Researcher: The target is an SCP domain-containing protein from Mycobacteriaceae: MPVSVRQCARVLPAAVVVLATATVGAPDAHADNKRLNSAVVSAVYTLQHQAGCTNDVVRNNALTLAAEWHAEDMMSNRNINGDTGSDGSTPQDRANAAGFRGRAAETVAINPAIAISSLELVNQWYSNPDDMAIIRDCANNTIGVWSDNSMDRTVVVAVYGQPDLPKR

The starting nanobody, numbered sequentially rather than by an antibody scheme, is: QVQLAESGGGLVQPGGSLRLSCSASGGISAFYETGWYRQAPGKQRELVASIKIGVDVTTNYADSVKGRFTISRDNVEKRVYLEMNNLKPEDTAVYYCNAKRLKAEYWGQGTQVTVSS

Modelled complex:
Amino acid sequence: MPVSVRQCARVLPAAVVVLATATVGAPDAHADNKRLNSAVVSAVYTLQHQAGCTNDVVRNNALTLAAEWHAEDMMSNRNINGDTGSDGSTPQDRANAAGFRGRAAETVAINPAIAISSLELVNQWYSNPDDMAIIRDCANNTIGVWSDNSMDRTVVVAVYGQPDLPKR
Amino acid sequence: QVQLAESGGGLVQPGGSLRLSCSASGGISAFYETGWYRQAPGKQRELVASIKIGVDVTTNYADSVKGRFTISRDNVEKRVYLEMNNLKPEDTAVYYCNAKRLKAEYWGQGTQVTVSS
């Protein structure tokens, strides 16, 4: 029984398969940041509750925008390791400009890696008395969180708010 | 150091369209206001369009470009755009990207737009 080698069709299917693999995209980094930002809010709520607070911690768009500004500033300016922006702005300056009415405070976490777990982040803040003083303050009942990362740096900024009381 | 880069300038006939693009090193998300200015020969630099990010997004246009130009900001592409339609010879100028932080302001090098028959 002769076995004939068919010379056509084998080359054509392989060329077509190459086109199909070009559509696989990179993972969505924005989804990972949203998960981390939500985990931070949950962690702050837990730490406040352990300190005796009974309030919720409510997300605020103005505080989130202020957090974004500073997080992206820190990603672009690696010499920033604290609250002061590259332009000399403070957390209160940024909160005011974003439209928040009230007192603002800030905690930052930096990891020299592409990611930070919520456990690692909590441990950084828990071990820092100044950060824990902000987090434990039950009057800090609103929050904005932003995070960003590159291959060798992750930045998380949380901005805490004490809203002004409504005027009569 | 923040670096702003413009692109999309060039020569176009009257009635034509161009799209200017501006990017910032490190991205545009750190800036509360971005915009476009232009300077024609012998004239002062003037605002063309700006987009300000706060709780709400607001835009501002020079009267001379209203209805013809549109500014937009794309956080995914990390760019600021100026769509210029129905271009006139009077729109001939160097166009500069501008970006503002609370206590600092940054400018691009400019891109030439020339509208002539």

Modeller: All structures and binding effects here are predicted, not measured.

Researcher: The first mutant has glutamine in place of Ser29, which touches target Glu68 and Glu72 from CDR1, and tyrosine in place of Leu102, which meets target Ser89, Asp93, Arg94 and Ala97 from CDR3. Is it predicted to be the better binder?

Modeller: No, predicted worse, so the starting design remains our template. Gln29 hydrogen-bonds to Glu68, but Tyr102 loses Arg94 and Ala97. The ring may fit leucine's site poorly, though either replacement could be responsible.

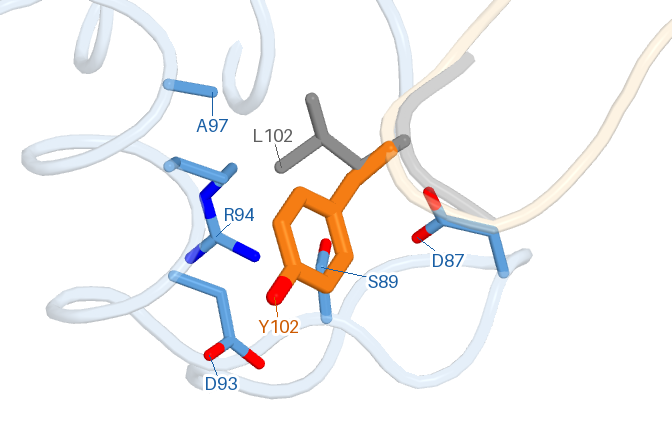
Tyrosine in place of Leu102 near target Asp93, Arg94 and Ala97, with the old side chain gray, the new orange and target residues blue. These views use one predicted model apiece and draw its polar contacts as dashes; a bond that most other predictions lack is treated as absent in the text.

Researcher: In CDR2, Val55 rests against target Ala62. Is binding worse with isoleucine in place of Val55?

Modeller: No, it is predicted to be about the same, and the template stays. Isoleucine also reaches target Asn61, but that contact apparently adds little.

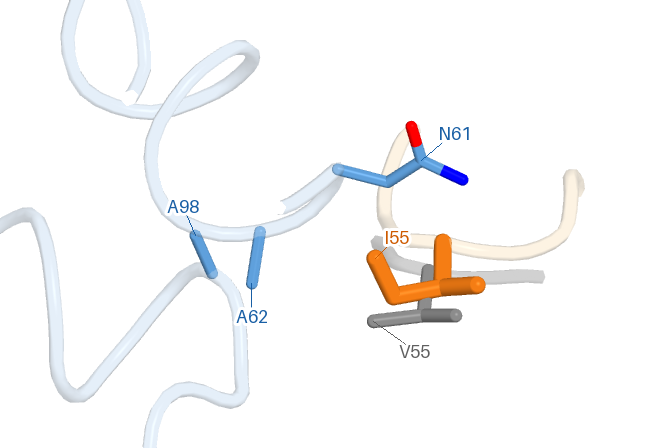
Isoleucine in place of Val55, beside target Asn61, Ala62 and Ala98.

Researcher: Take tyrosine in place of Ser29, beside the target's two glutamates, and threonine in place of Arg101, which touches target Asp87 and forms a salt bridge with Asp73. Does that compromise binding?

Modeller: Yes, severely, in the prediction. No reliable bound arrangement emerges, so contacts cannot explain the loss or assign it to either replacement.

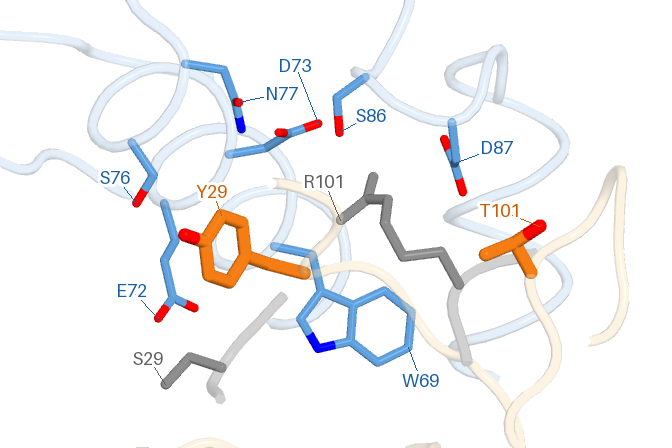
Threonine in place of Arg101 and tyrosine in place of Ser29, with target Glu72, Asp73 and Asp87.

Researcher: How would you describe the impact of arginine in place of Ala30, which touches target Glu72, together with lysine in place of Leu102, which lies against target Arg94 and its neighbours?

Modeller: Strongly negative, by prediction. The binder's placement becomes uncertain. Long, charged side chains may suit one or both sites poorly, but that is conjecture.

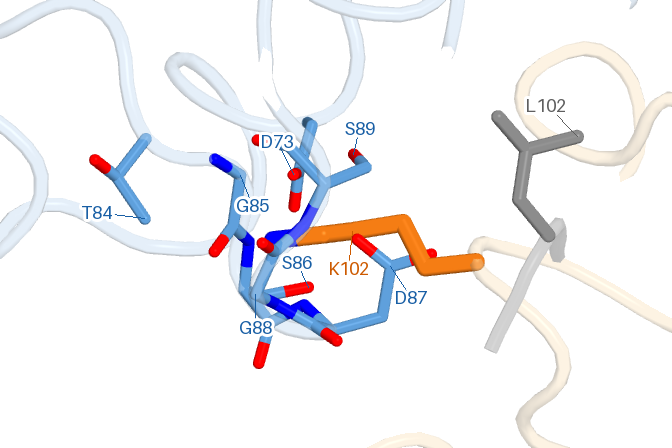
Lysine in place of Leu102, overlaid on the template's pose, near target Ser86, Asp87 and Ser89.

Researcher: Consider histidine in place of Arg101 alone, changing the partner of target Asp73. Better, worse or tie?

Modeller: Worse, as computed, with no dependable geometry to inspect. A shorter, stiffer side chain may be unable to lie along target Asp73 and Asp87 as arginine does.

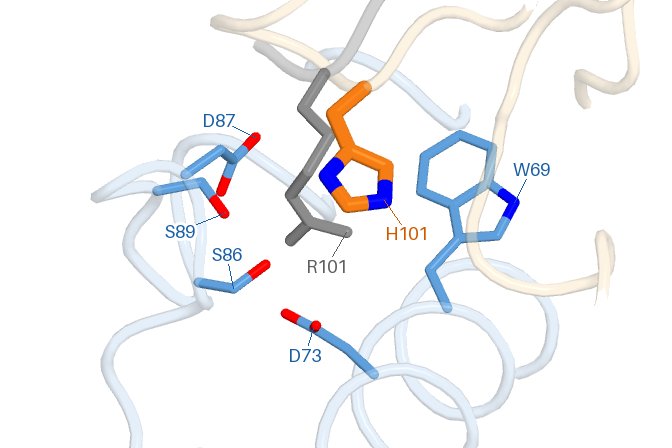
Histidine in place of Arg101, near target Trp69, Asp73 and Asp87.

Researcher: Now take serine in place of Gly54, which grazes target Leu65 and Ala98, and methionine in place of Arg101, against those same aspartates. How well does this mutant bind?

Modeller: Better than before, the prediction says, and it becomes the template. Met101 keeps contact with Asp73 and Asp87 without a salt bridge, while Ser54 only brushes the target. Flexible packing at 101 may matter more than charge, though this pair cannot separate the two replacements.

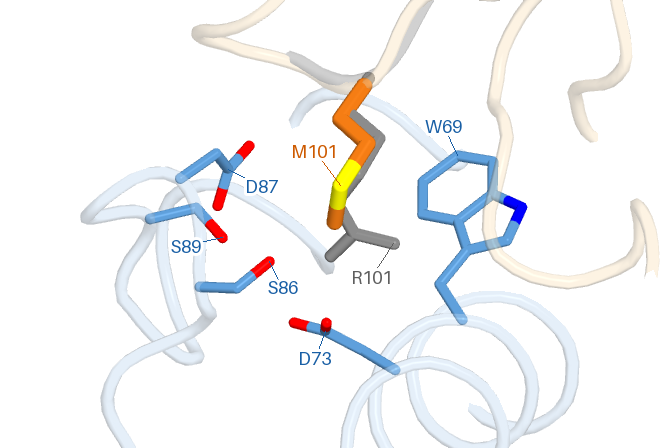
Methionine in place of Arg101, near target Trp69, Asp73 and Asp87.

Researcher: Keep Ser54, with arginine in place of Met101 against target Asp73 and Asp87. Is that predicted to be the better binder?

Modeller: No, predicted worse, so Met101 stays. Arginine restores the salt bridge and hydrogen-bonds to target Ser86, yet this direct comparison favors methionine. Perhaps those bonds do not repay the cost of stripping water from charged groups.

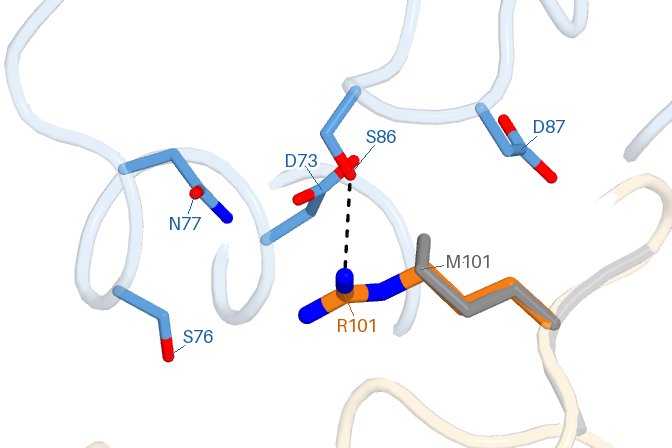
Arginine in place of Met101, beside target Asp73, Ser86 and Asp87.

Researcher: The template's Ala30 sits against target Glu72 and Asp73. Is binding worse with glycine in place of Ala30?

Modeller: Yes, it is predicted to be far worse. Gly30 scarcely reaches the target. Elsewhere, binder Val55 loses a backbone hydrogen bond to target Ala98, and binder Leu102 loses target Ser89. Alanine's methyl probably both fills space and steadies CDR1, helping seat the whole binder.

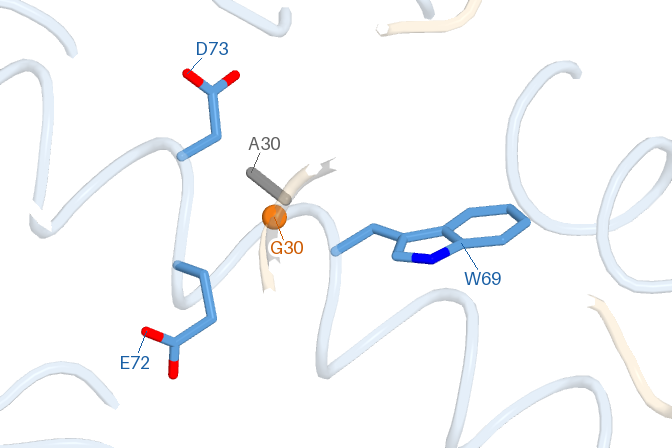
Glycine in place of Ala30, near target Trp69, Glu72 and Asp73.

Researcher: In CDR3, Lys103 touches target Asp87 and Ser89 and forms a salt bridge with Asp93. Does leucine in place of Lys103 compromise binding?

Modeller: Yes, modelled binding weakens. Leucine keeps the backbone hydrogen bond to Asp87 and adds contact with target Gly88, but cannot pair with Asp93. Here the charge seems worth keeping.

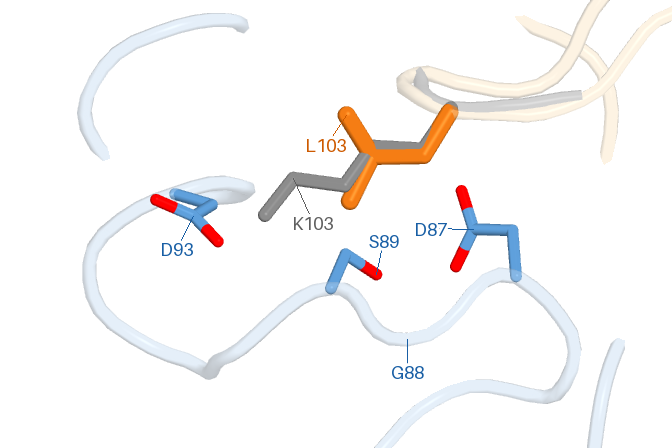
Leucine in place of Lys103, with target Asp87, Gly88, Ser89 and Asp93.

Researcher: What is the impact of leucine in place of Gly26, whose backbone hydrogen-bonds to target Ser76, plus proline in place of Ala30, next to target Glu72 and Asp73?

Modeller: The expected effect is strongly negative. Pro30 keeps alanine's neighbours, while Leu26 touches Ser76 without the hydrogen bond. Both replacements restrict the backbone, so either might distort CDR1.

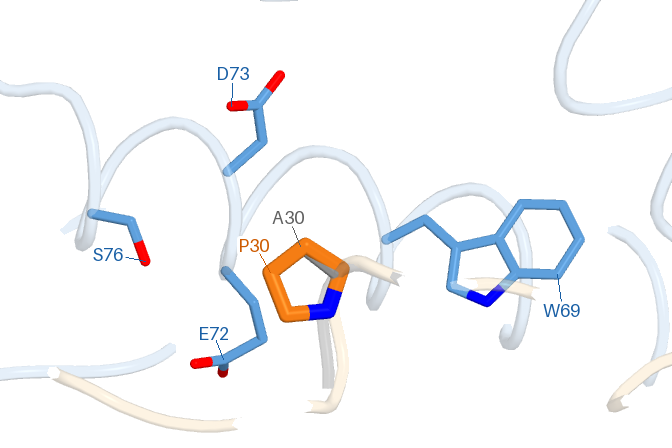
Proline in place of Ala30, near target Glu72, Asp73 and Ser76.

Researcher: In CDR1, Tyr32 leans on target Trp69. How would you tag valine in place of Tyr32: better, worse or tie?

Modeller: Better, as predicted, and Val32 joins the template. It still meets Trp69, and binder Val55 gains contact with target Asn61. A compact hydrophobic group may let the surfaces settle together more easily.

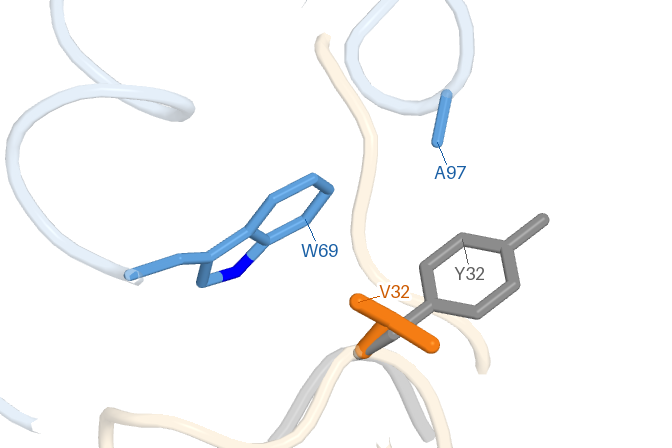
Valine in place of Tyr32, with target Trp69 and Ala97.

Researcher: Binder Ser29 now touches target Glu72, while Val55 meets target Asn61 and Ala62 and shares a backbone hydrogen bond with Ala98. With arginine in place of Ser29 and proline in place of Val55, how well does it bind?

Modeller: Better than before, by prediction, so both enter the template. Arg29 lies against target Glu68, Glu72 and Trp146, forming a salt bridge with Glu68. Pro55 loses the hydrogen bond and makes only glancing contact. Arginine's reach into an acidic patch is a plausible cause, but neither replacement is assessed alone.

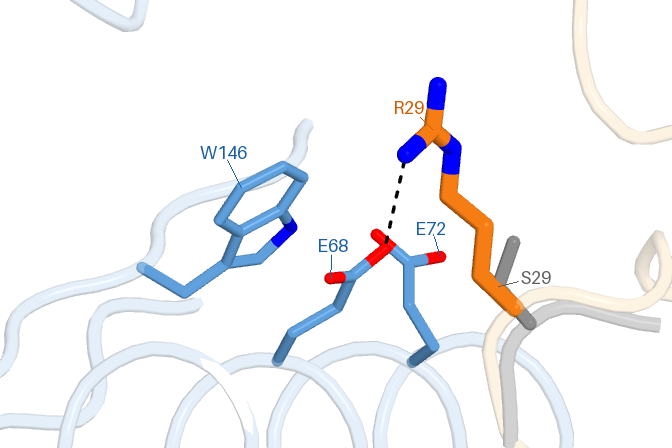
Arginine in place of Ser29, with target Glu68, Glu72 and Trp146.

Researcher: Take phenylalanine in place of Ser54, which skims target Leu65, Ala97 and Ala98, and phenylalanine in place of Leu102, against target Ser89, Asp93, Arg94 and Ala97. Is this predicted to be the better binder?

Modeller: No, predicted far worse. The mutant cannot be placed with confidence, so there are no trustworthy contacts to explain it. Crowding by either ring is one possibility.

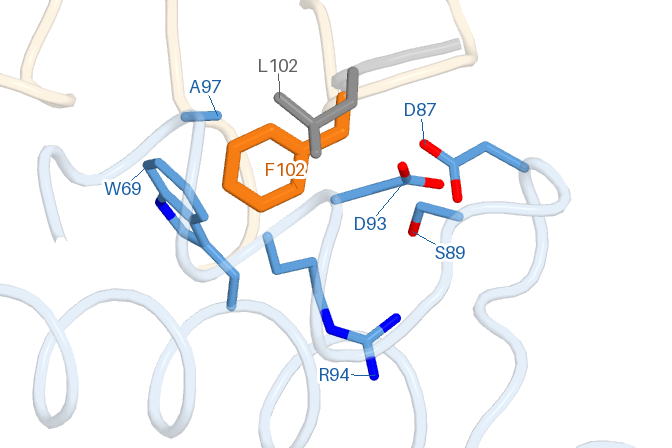
Phenylalanine in place of Leu102, overlaid on the template's pose, near target Asp93, Arg94 and Ala97.

Researcher: In CDR3, Tyr106 just brushes target Ser86. Is binding worse with phenylalanine in place of Tyr106?

Modeller: No, computed binding is about the same, and the template keeps tyrosine. Phe106 has no consistent target contact, suggesting the hydroxyl contributes little.

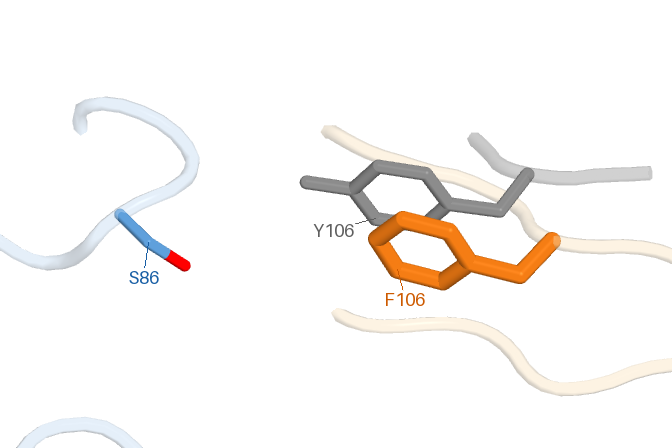
Phenylalanine in place of Tyr106, near target Ser86.

Researcher: Consider glutamate in place of Arg29, the partner of target Glu68, with isoleucine in place of Leu102, against target Arg94 and its neighbours. Does that compromise binding?

Modeller: Yes, predicted binding falls. Glu29 loses Glu68 and target Trp146 and puts negative charge beside target Glu72. Ile102 retains leucine's contacts and adds target Trp69. Charge reversal looks the likelier cause, though isoleucine may contribute.

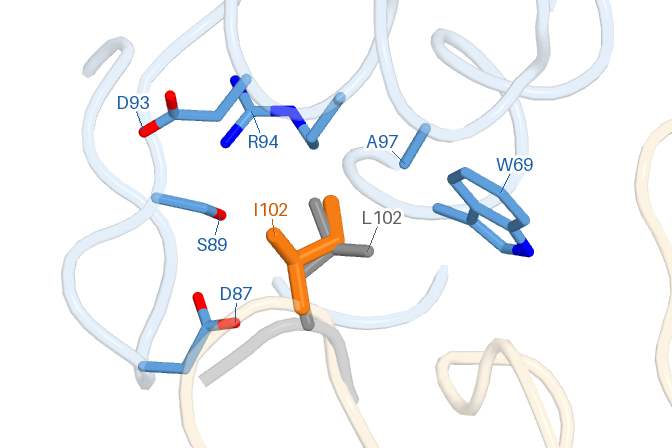
Isoleucine in place of Leu102, with target Trp69, Asp93, Arg94 and Ala97.

Researcher: Which design is best overall?

Modeller: The template carrying Arg29, Val32, Ser54, Pro55 and Met101. It is predicted to bind far better than the start, with a confidently modelled interface: QVQLAESGGGLVQPGGSLRLSCSASGGIRAFVETGWYRQAPGKQRELVASIKISPDVTTNYADSVKGRFTISRDNVEKRVYLEMNNLKPEDTAVYYCNAKMLKAEYWGQGTQVTVSS

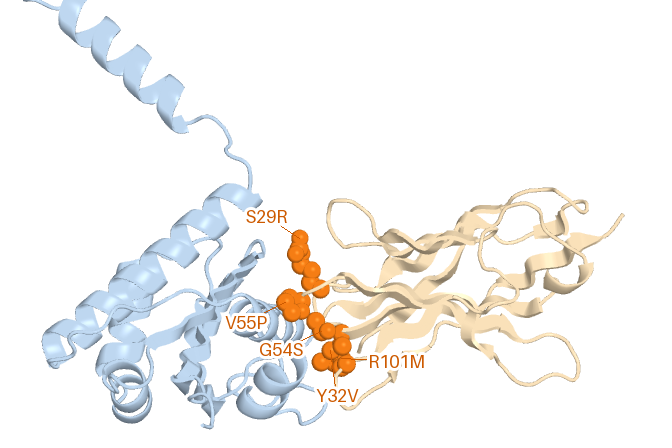
The whole final complex, with the target pale blue, the binder pale orange and side chains that differ from the start as orange spheres.

Researcher: What does this target want from a binder?

Modeller: The predictions favor CDR1 and CDR3 carrying the interface on a largely acidic surface, with CDR2's Ile53 resting on target Leu65. In CDR1, they favor alanine at 30 against target Glu72 and Asp73, and a compact hydrophobic residue at 32 against Trp69. A long, positive side chain at 29 seems to suit target Glu68, although its gain comes together with Pro55.

In CDR3, they favor neutral, flexible methionine at 101 along target Asp73 and Asp87, leucine at 102 against Arg94 and Ala97, and lysine at 103 paired with Asp93. The backbones of 102 and 103 both hydrogen-bond to target Asp87. Positive charge therefore appears useful at particular sites rather than beside every acidic residue.

The predictions argue against glycine at 30, histidine or arginine at 101, and leucine at 103. Paired replacements also cast less certain doubt on negative charge at 29, proline or arginine at 30, and rings or lysine at 102. Conservative changes at 55 and 106 make little predicted difference.